Fitting a nanobody to the strands of Hfx-Cass5

A protein surface built from strands and loops poses a mixed chemical problem. Charged side chains and backbone groups lie beside small nonpolar patches, and a binder that pushes water away from the polar groups has to offer them new partners. The target here was such a surface on a gammaproteobacterial protein containing the integron cassette protein Hfx-Cass5 domain.

Target sequence: MEVIESVEILENGQLILVLASGGSPSYEHIYREAAEVKWDTNLKAFTSPPPREWSHSDWFHHIVKVAKNCSINLSLNSETIWVNIPNNVKEQMVAGKNT

Starting nanobody (VHH): EVQLVESGGGLVQPGGSLRLSCAASGFTVSSYIMSWVRQAPGKGLEWIGRINSYGVTNYNPSLKSLVTISRDNSKNTLYLQMNSLRAEDTATYYCARVSGTATRSSYYYIGAIDYWGQGTTVTVSS

Predicted complex (target, then binder):
């Protein structure tokens, strides 16, 4: 299980999910599952491109699904830091985990 | 009563090195995300980097080659090592504790800071 330390929308519009553990060098292989989901070793985060047609909540759920397909279970908790994420978008990100 | 007290600032030559300290009290430093932030005279705040409770660091990409953040849990103290200092690194340096939510784009958690130190001033001059 990988704890998400923070969820942030960068100034260029990219969504990033920063991992509390700092991740692993093997996470660079995530591009094999989805070409536009990348592991950034400097940010220690899974990243989206700047959104075009998909919303940030769409990219959040896509990254979580892509990571899961690589056996990486991402989790949110009450300590997660939310940066530049409007409340309605945060609610969409959190609600999509209902099953 | 949370307190953060920076020290170790002063005058340093260009190309020199300096280590700043931040003594924390009223909380356990290793239980929080801790950041260093600086403010040059007449400029805005610039995020330097952070260290989380796992000991994992993240840095401002423009400063990454110049700085190292570390922590001594037995002393409840945060450190900022700075190398190859330039005149443009002249600033007041703050340590800060991260908690909560930032409501606008802020570089790497500045908007989520709940406690600041008073700052220590570094002057880089020949």
């Amino acid at each position: 299980m990988e704890v998400i330390e923070s969820v942030e929308i960068l100034e260029n519009g990219q969504l990033i999910l920063v991992l509390a553990s700092g991740g692993s060098p093997s996470y660079e292989h995530i591009y094999r599952e989805a070409a536009e989901v990348k592991w950034d070793t400097n940010l220690k985060a899974f990243t989206s491109p700047p959104p075009r047609e998909w919303s940030h909540s769409d990219w959040f759920h896509h990254i979580v699904k892509v990571a899961k397909n690589c056996s990486i279970n991402l989790s949110l908790n009450s300590e997660t830091i939310w940066v530049n994420i409007p409340n309605n978008v945060k609610e969409q990100m959190v609600a999509g985990k209902n099953t | 009563e949370v307190q953060l007290v920076e020290s170790g600032g002063g005058l340093v030559q260009p190309g020199g090195s300096l280590r700043l300290s931040c003594a924390a009290s009223g909380f356990t430093v290793s239980s929080y995300i801790m950041s260093w932030v600086r403010q040059a005279p007449g400029k805005g705040l610039e995020w330097i980097g952070r260290i989380n409770s796992y000991g994992v660091t993240n840095y401002n990409p423009s400063l990454k080659s110049l700085v190292t953040i570390s922590r001594d849990n037995s002393k409840n103290t945060l450190y900022l090592q700075m190398n190859s200092l330039r005149a443009e690194d002249t600033a007041t340096y703050y340590c800060a504790r991260v908690s909560g939510t930032a409501t606008r784009s802020s570089y790497y958690y500045i908007g989520a800071i709940d406690y600041w130190g008073q700052g220590t001033t570094v002057t880089v001059s020949s």

All structures and outcomes below were computed, so each gain or loss in binding is a prediction and none is a measurement. Residues are numbered sequentially along each chain, without an antibody numbering scheme.

At the start, the binder's three variable loops converged on target E5, through I33 in CDR1, R50 and N52 in CDR2, and Y109 in CDR3. CDR2 also lay against the target loop A20 to G22, while CDR3 reached target I81 to N84. Each round was made from, and compared with, the parent sequence, meaning the best design so far.

Round 1 tried N52I/A102W. N52 hydrogen-bonded to target E5 and the backbone of A20, while A102 in CDR3 made backbone hydrogen bonds with target W82 and N84 and rested on V83. The variant ranked far lower and could not be placed reliably on the target. Isoleucine cannot make asparagine's side-chain hydrogen bonds, and tryptophan may have crowded the backbone pairing, so either could have been responsible.

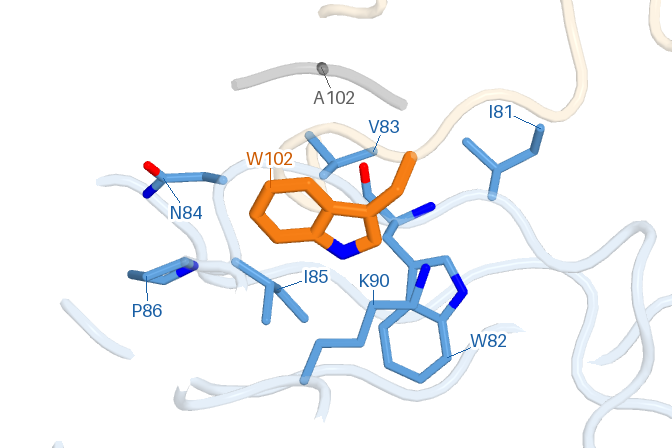
A102W, laid onto the earlier pose near target W82, V83 and N84, with the old side chain gray, the new one orange and target residues blue. Only one of the repeated predictions is pictured each time, with dashes for its possible hydrogen bonds; the description keeps to bonds found in a majority of the models.

Round 2 made Y54R/Y108R. Y54 in CDR2 lay against target A20, and Y108 in CDR3 against target L43. The predicted effect was negative, and no dependable pose emerged. Both partners were nonpolar, so charged arginines may have been poor substitutes for the rings.

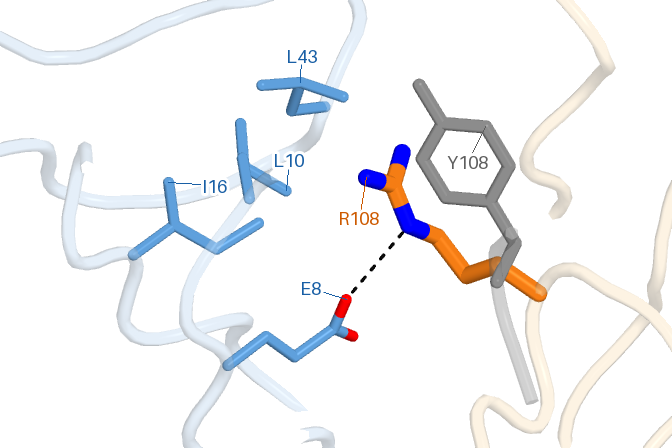
Y108R beside target E8, L10, I16 and L43.

Round 3 combined N52M/T101N, replacing the asparagine bonded to target E5 and A20 and a CDR3 threonine that touched target W82. It came out far behind in the prediction, with its placement uncertain. Both nonpolar replacements of N52 had now fared badly, suggesting that its amide mattered, although neither was tested alone.

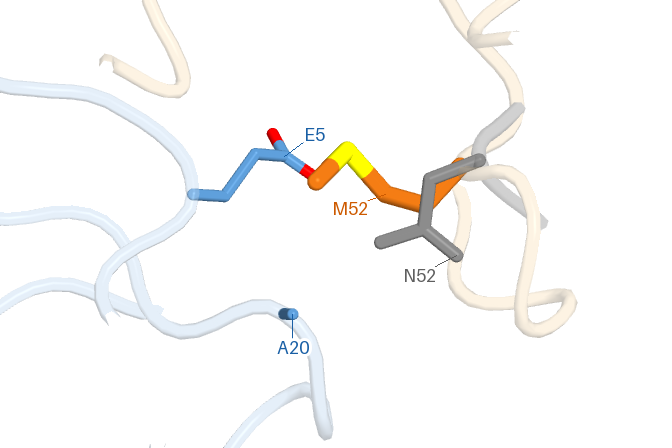
N52M, laid onto the earlier pose, with target E5 and A20.

Round 4 introduced S105H/Y109L in CDR3. S105 only grazed target N84, whereas Y109 hydrogen-bonded to target E5 and S6 and sat against S6, I81 and V83. The ranking was essentially unchanged, and the parent sequence stayed. H105 found no lasting partner, and L109 touched target E8 and I81. Leucine's packing may have offset the missing hydroxyl in this pose.

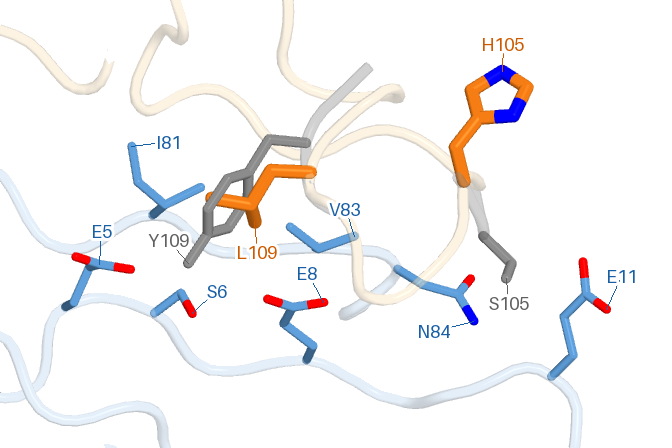
Y109L and S105H near target E5, S6, E8, I81 and N84.

Round 5 tested R104Q/Y108G, also in CDR3. R104 brushed target N84, and Y108 leaned on target L43. The pair was predicted to improve binding and became the parent sequence. Q104 only skimmed target V83 and N84, and G108 had no stable contact, but binder S105 gained a hydrogen bond to target E8. The new residues' own contacts did not explain the gain; perhaps shedding bulk let the loop settle differently.

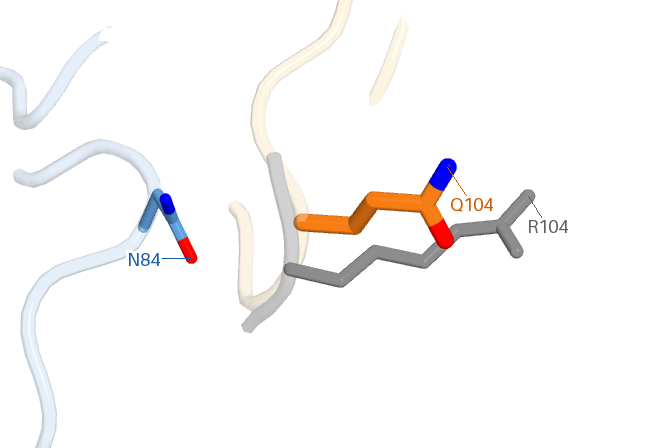
R104Q next to target N84.

Round 6 tried I33L/A102T. I33 touched target E5, and A102 still paired with the backbone of target W82 and N84 and contacted V83. The variant came out level and was not kept. L33 preserved the contact with E5. T102 rested on W82 without the backbone bonds, and binder S105 lost its bond to target E8. The contacts left unclear why these losses cost so little.

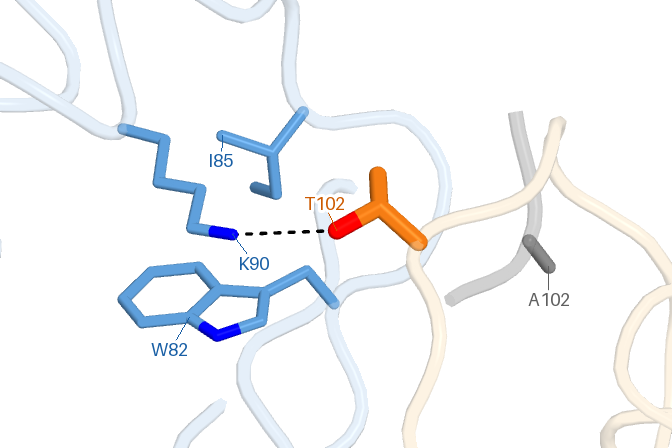
A102T near target W82, I85 and K90, with the old binder laid onto the new pose.

Round 7 made N58F/A102G. N58 in CDR2 hydrogen-bonded to the backbone of target L43, and A102 held the stretch from target W82 to N84. This variant outperformed the parent sequence in silico by a wide margin and replaced it.

The pose shifted. F58 settled against target E5, V18 and K44, where a ring could plausibly cover the valine and the hydrocarbon stems of the charged residues. CDR3 paired with the target backbone in a new way: G102 bonded to target S78, T103 to W82, and S105 to W82 and N84. Binder T101 left W82, and S105 gave up its bond to target E8. Glycine allows backbone angles that other residues resist and may have enabled this arrangement, but its contribution could not be separated from that of F58.

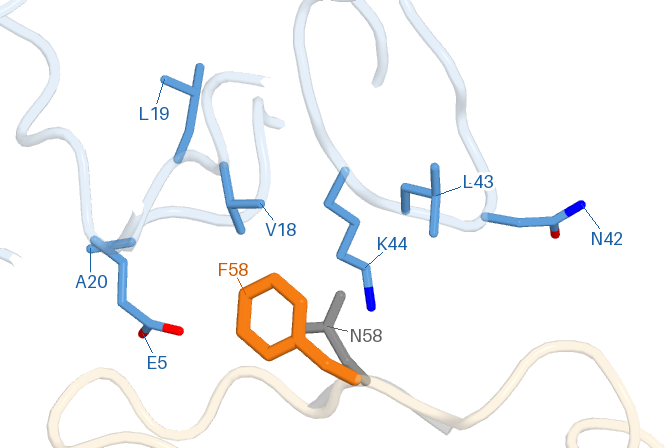
N58F among target E5, V18, L43 and K44.

Round 8 applied T101D/G102Y. T101 lightly touched target S78 and E79, and G102 had its backbone bond to S78. The predicted effect was strongly negative. D101 and Y102 merely grazed target S78 and W82, respectively, and binder T103 and S105 lost their backbone pairing. Tyrosine may not have fitted the loop's shape, and aspartate may have been repelled by target E79.

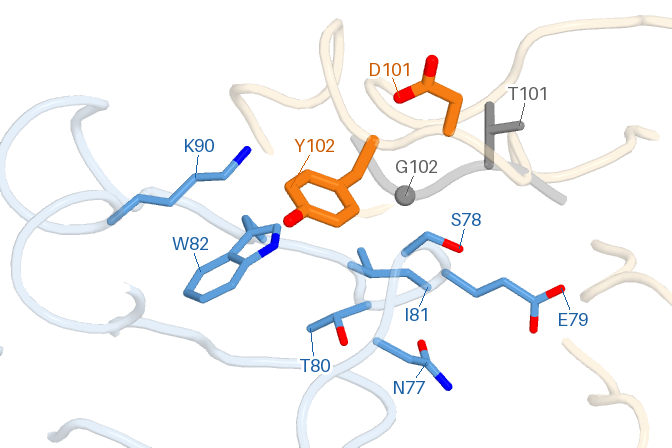
G102Y and T101D beside target S78, E79 and W82.

Round 9 tested Y54Q/Y109H. Y54 covered target A20 and S21, while Y109 hydrogen-bonded to target E5 and S6 and also contacted I81 and V83. The design ranked much lower. Q54 kept only A20, and H109 bonded to target E8 and touched V83. The backbone bonds of binder T103 and S105 disappeared too, suggesting that one or both tyrosines helped hold the whole interface in position.

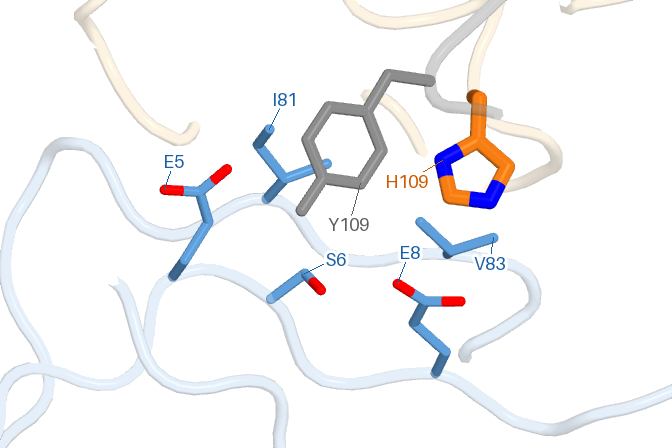
Y109H with target E5, S6, E8, I81 and V83.

Round 10 introduced V56M/T103Q. V56 in CDR2 nestled against target S21, G22 and K44, and T103 paired with the backbone of target W82. The changes were predicted to impair binding severely. M56 kept the same neighbours, but Q103 only brushed target K90, binder S105 lost its pairing, and Y109 lost its bond to target E5. This pointed tentatively to T103Q, since a branched threonine can favor the extended backbone that pairing needs.

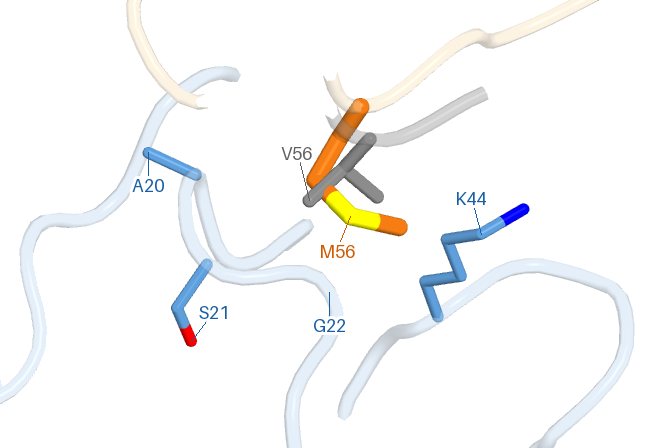
V56M against target A20, S21, G22 and K44.

Round 11 tried R50L/S106L. R50 formed a salt bridge with target E5, and S106 in CDR3 sat at the fringe of target V83 and N84. The variant underperformed heavily in silico and gave no trustworthy pose. Leaving the E5 carboxylate without its positive partner was a likely cause, though the added bulk at binder position 106 may have contributed.

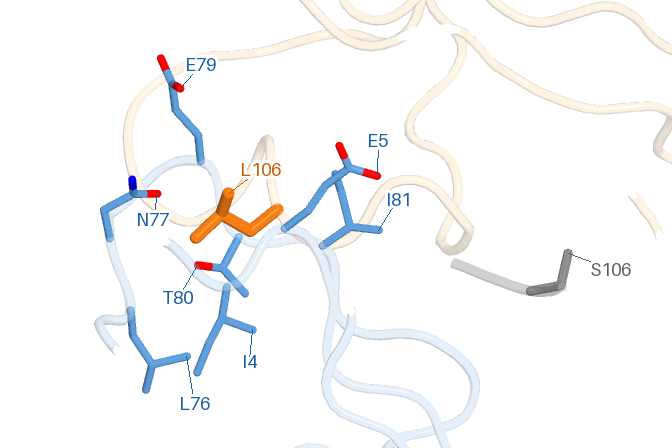
S106L, laid onto the earlier pose, with target E5, E79, T80 and I81.

Round 12 made G100K/T103D in CDR3. G100 had slight contact with target E79, and T103 was bonded to the W82 backbone. It came out behind in the prediction. K100 reached target E79 and made a backbone hydrogen bond to S78, but D103 had no steady partner, binder S105 came unpaired, and Y109 lost its bond to target E5. The new contacts apparently did not repay those losses.

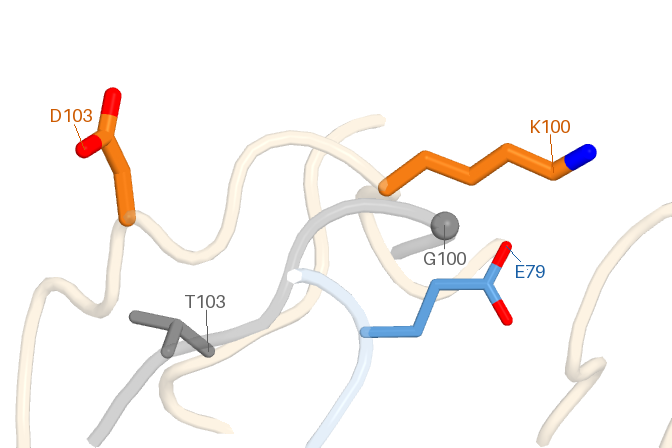
G100K and T103D shown with target E79.

Round 13 combined V56Y/S106F, enlarging the valine that lay on target S21, G22 and K44 and the serine that skirted target V83 and N84. It ranked far lower. In a shifted pose, Y56 touched target A20 and S21, and F106 reached target E8, I16 and L43. Binder T57 lost its bond to target K44, and G102 left target S78 to pair with W82 in place of T103. The rings seemed to gain packing at the price of displacing the binder.

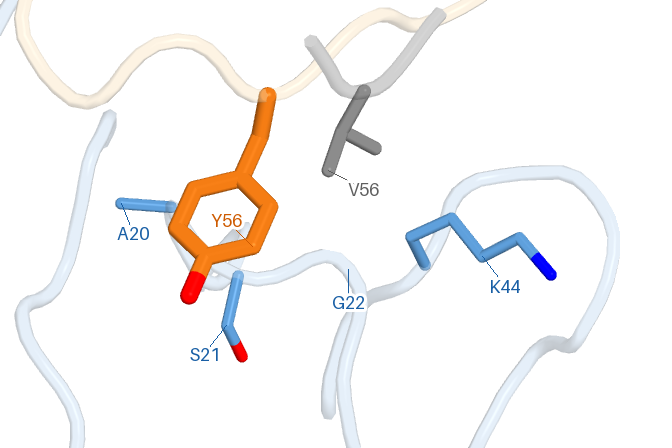
V56Y near target A20, S21, G22 and K44.

Round 14 tested Q104R/Y107G in CDR3. In the parent sequence, Q104 now hydrogen-bonded to target N87 and the backbone of I85, while Y107 hardly met target V83 and N84. The predicted effect was large and negative. R104 only grazed N84, and binder G102 and S105 lost their backbone bonds. Glutamine's neutral amide probably suited this spot better, although Y107 may also have supported the loop.

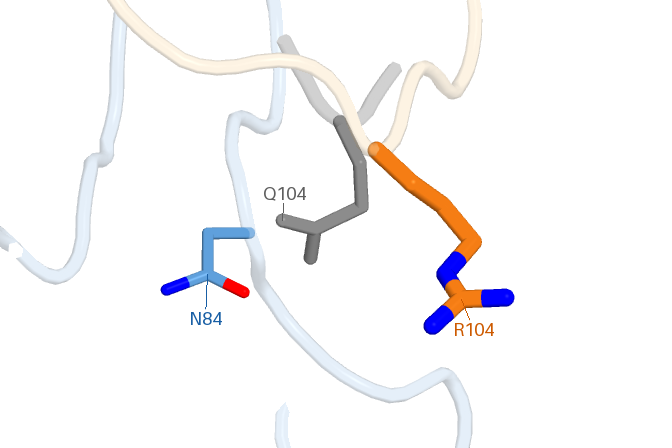
Q104R by target N84, with the old binder laid onto the new pose.

Round 15 applied G100N/Y107G to residues with only glancing contacts, G100 with target E79 and Y107 with target V83 and N84. The variant fell far behind in the prediction. N100 lay against E79, and G107 made no lasting contact. Binder T103 came unpaired, and Y109 traded its bonds to target E5 and S6 for one to E8. One or both original residues probably mattered by shaping CDR3.

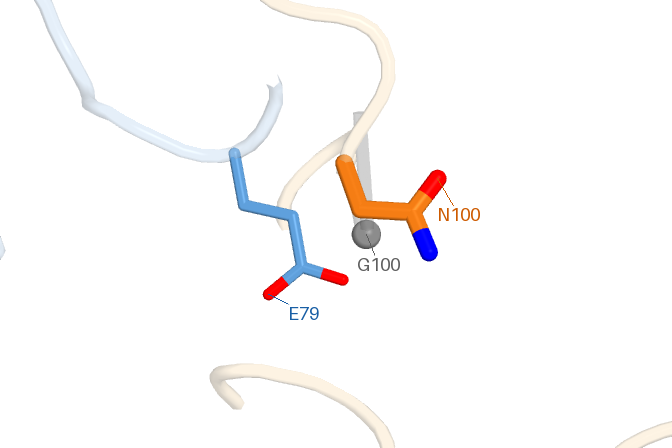
G100N next to target E79.

Round 16 tried G100H/Y109L, replacing the glycine near target E79 and the tyrosine that spanned target E5, S6, I81 and V83. It underperformed in silico. H100 rested on E79, and L109 retained only I81. Leucine had been tolerated in round 4, so either the later pose depended more on tyrosine or the histidine carried the cost.

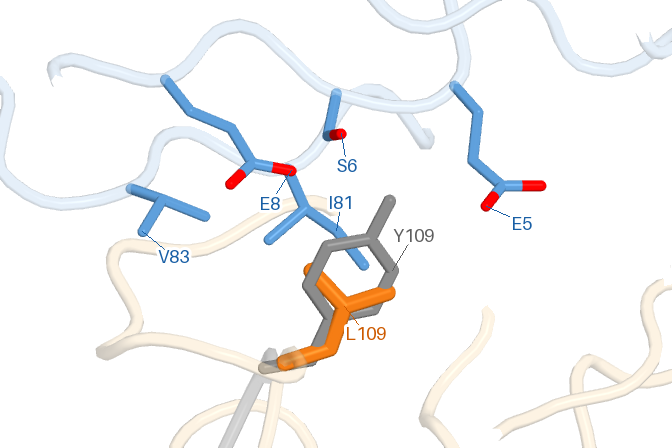
Y109L among target E5, S6, E8, I81 and V83.

The best design overall came from round 7 and carried N58F/A102G/R104Q/Y108G. It ranked far higher than the starting nanobody, and its interface was predicted with confidence.

Final sequence: EVQLVESGGGLVQPGGSLRLSCAASGFTVSSYIMSWVRQAPGKGLEWIGRINSYGVTFYNPSLKSLVTISRDNSKNTLYLQMNSLRAEDTATYYCARVSGTGTQSSYGYIGAIDYWGQGTTVTVSS

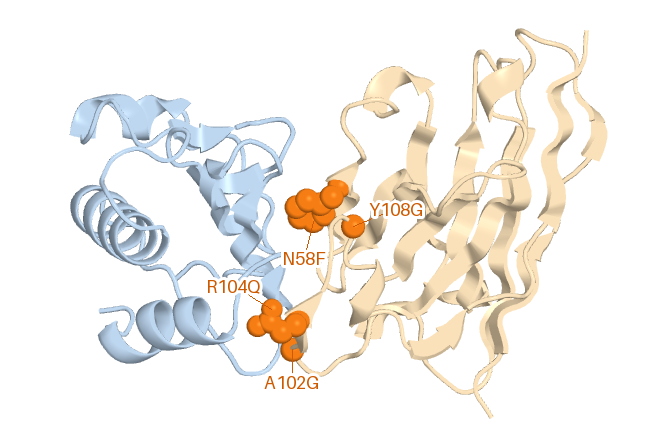
The whole final complex, with the target pale blue, the binder pale orange and side chains that differ from the start as orange spheres.

Because changes always came in pairs, preferences at single positions remain inferences. Around target E5, the predictions favored a positive charge at binder position 50, an amide at 52, an aliphatic side chain at 33, and a tyrosine at 109 that could both hydrogen-bond and cover target I81 and V83. Nearby, they favored F58 over target V18 and K44, with Y54 and a compact V56 against the target loop A20 to G22.

Along target S78 to N87, they favored a CDR3 able to pair backbone to backbone, with glycine at 102, threonine at 103 and serine at 105, and a glutamine at 104 adding hydrogen bonds. The surrounding loop did best with G100, S106, Y107 and G108. The changes to avoid, by these predictions, were nonpolar replacements for the polar partners of target E5, bulky residues at binder positions 100, 102 and 106, and new side-chain contacts gained at the expense of backbone pairing with target W82 and N84.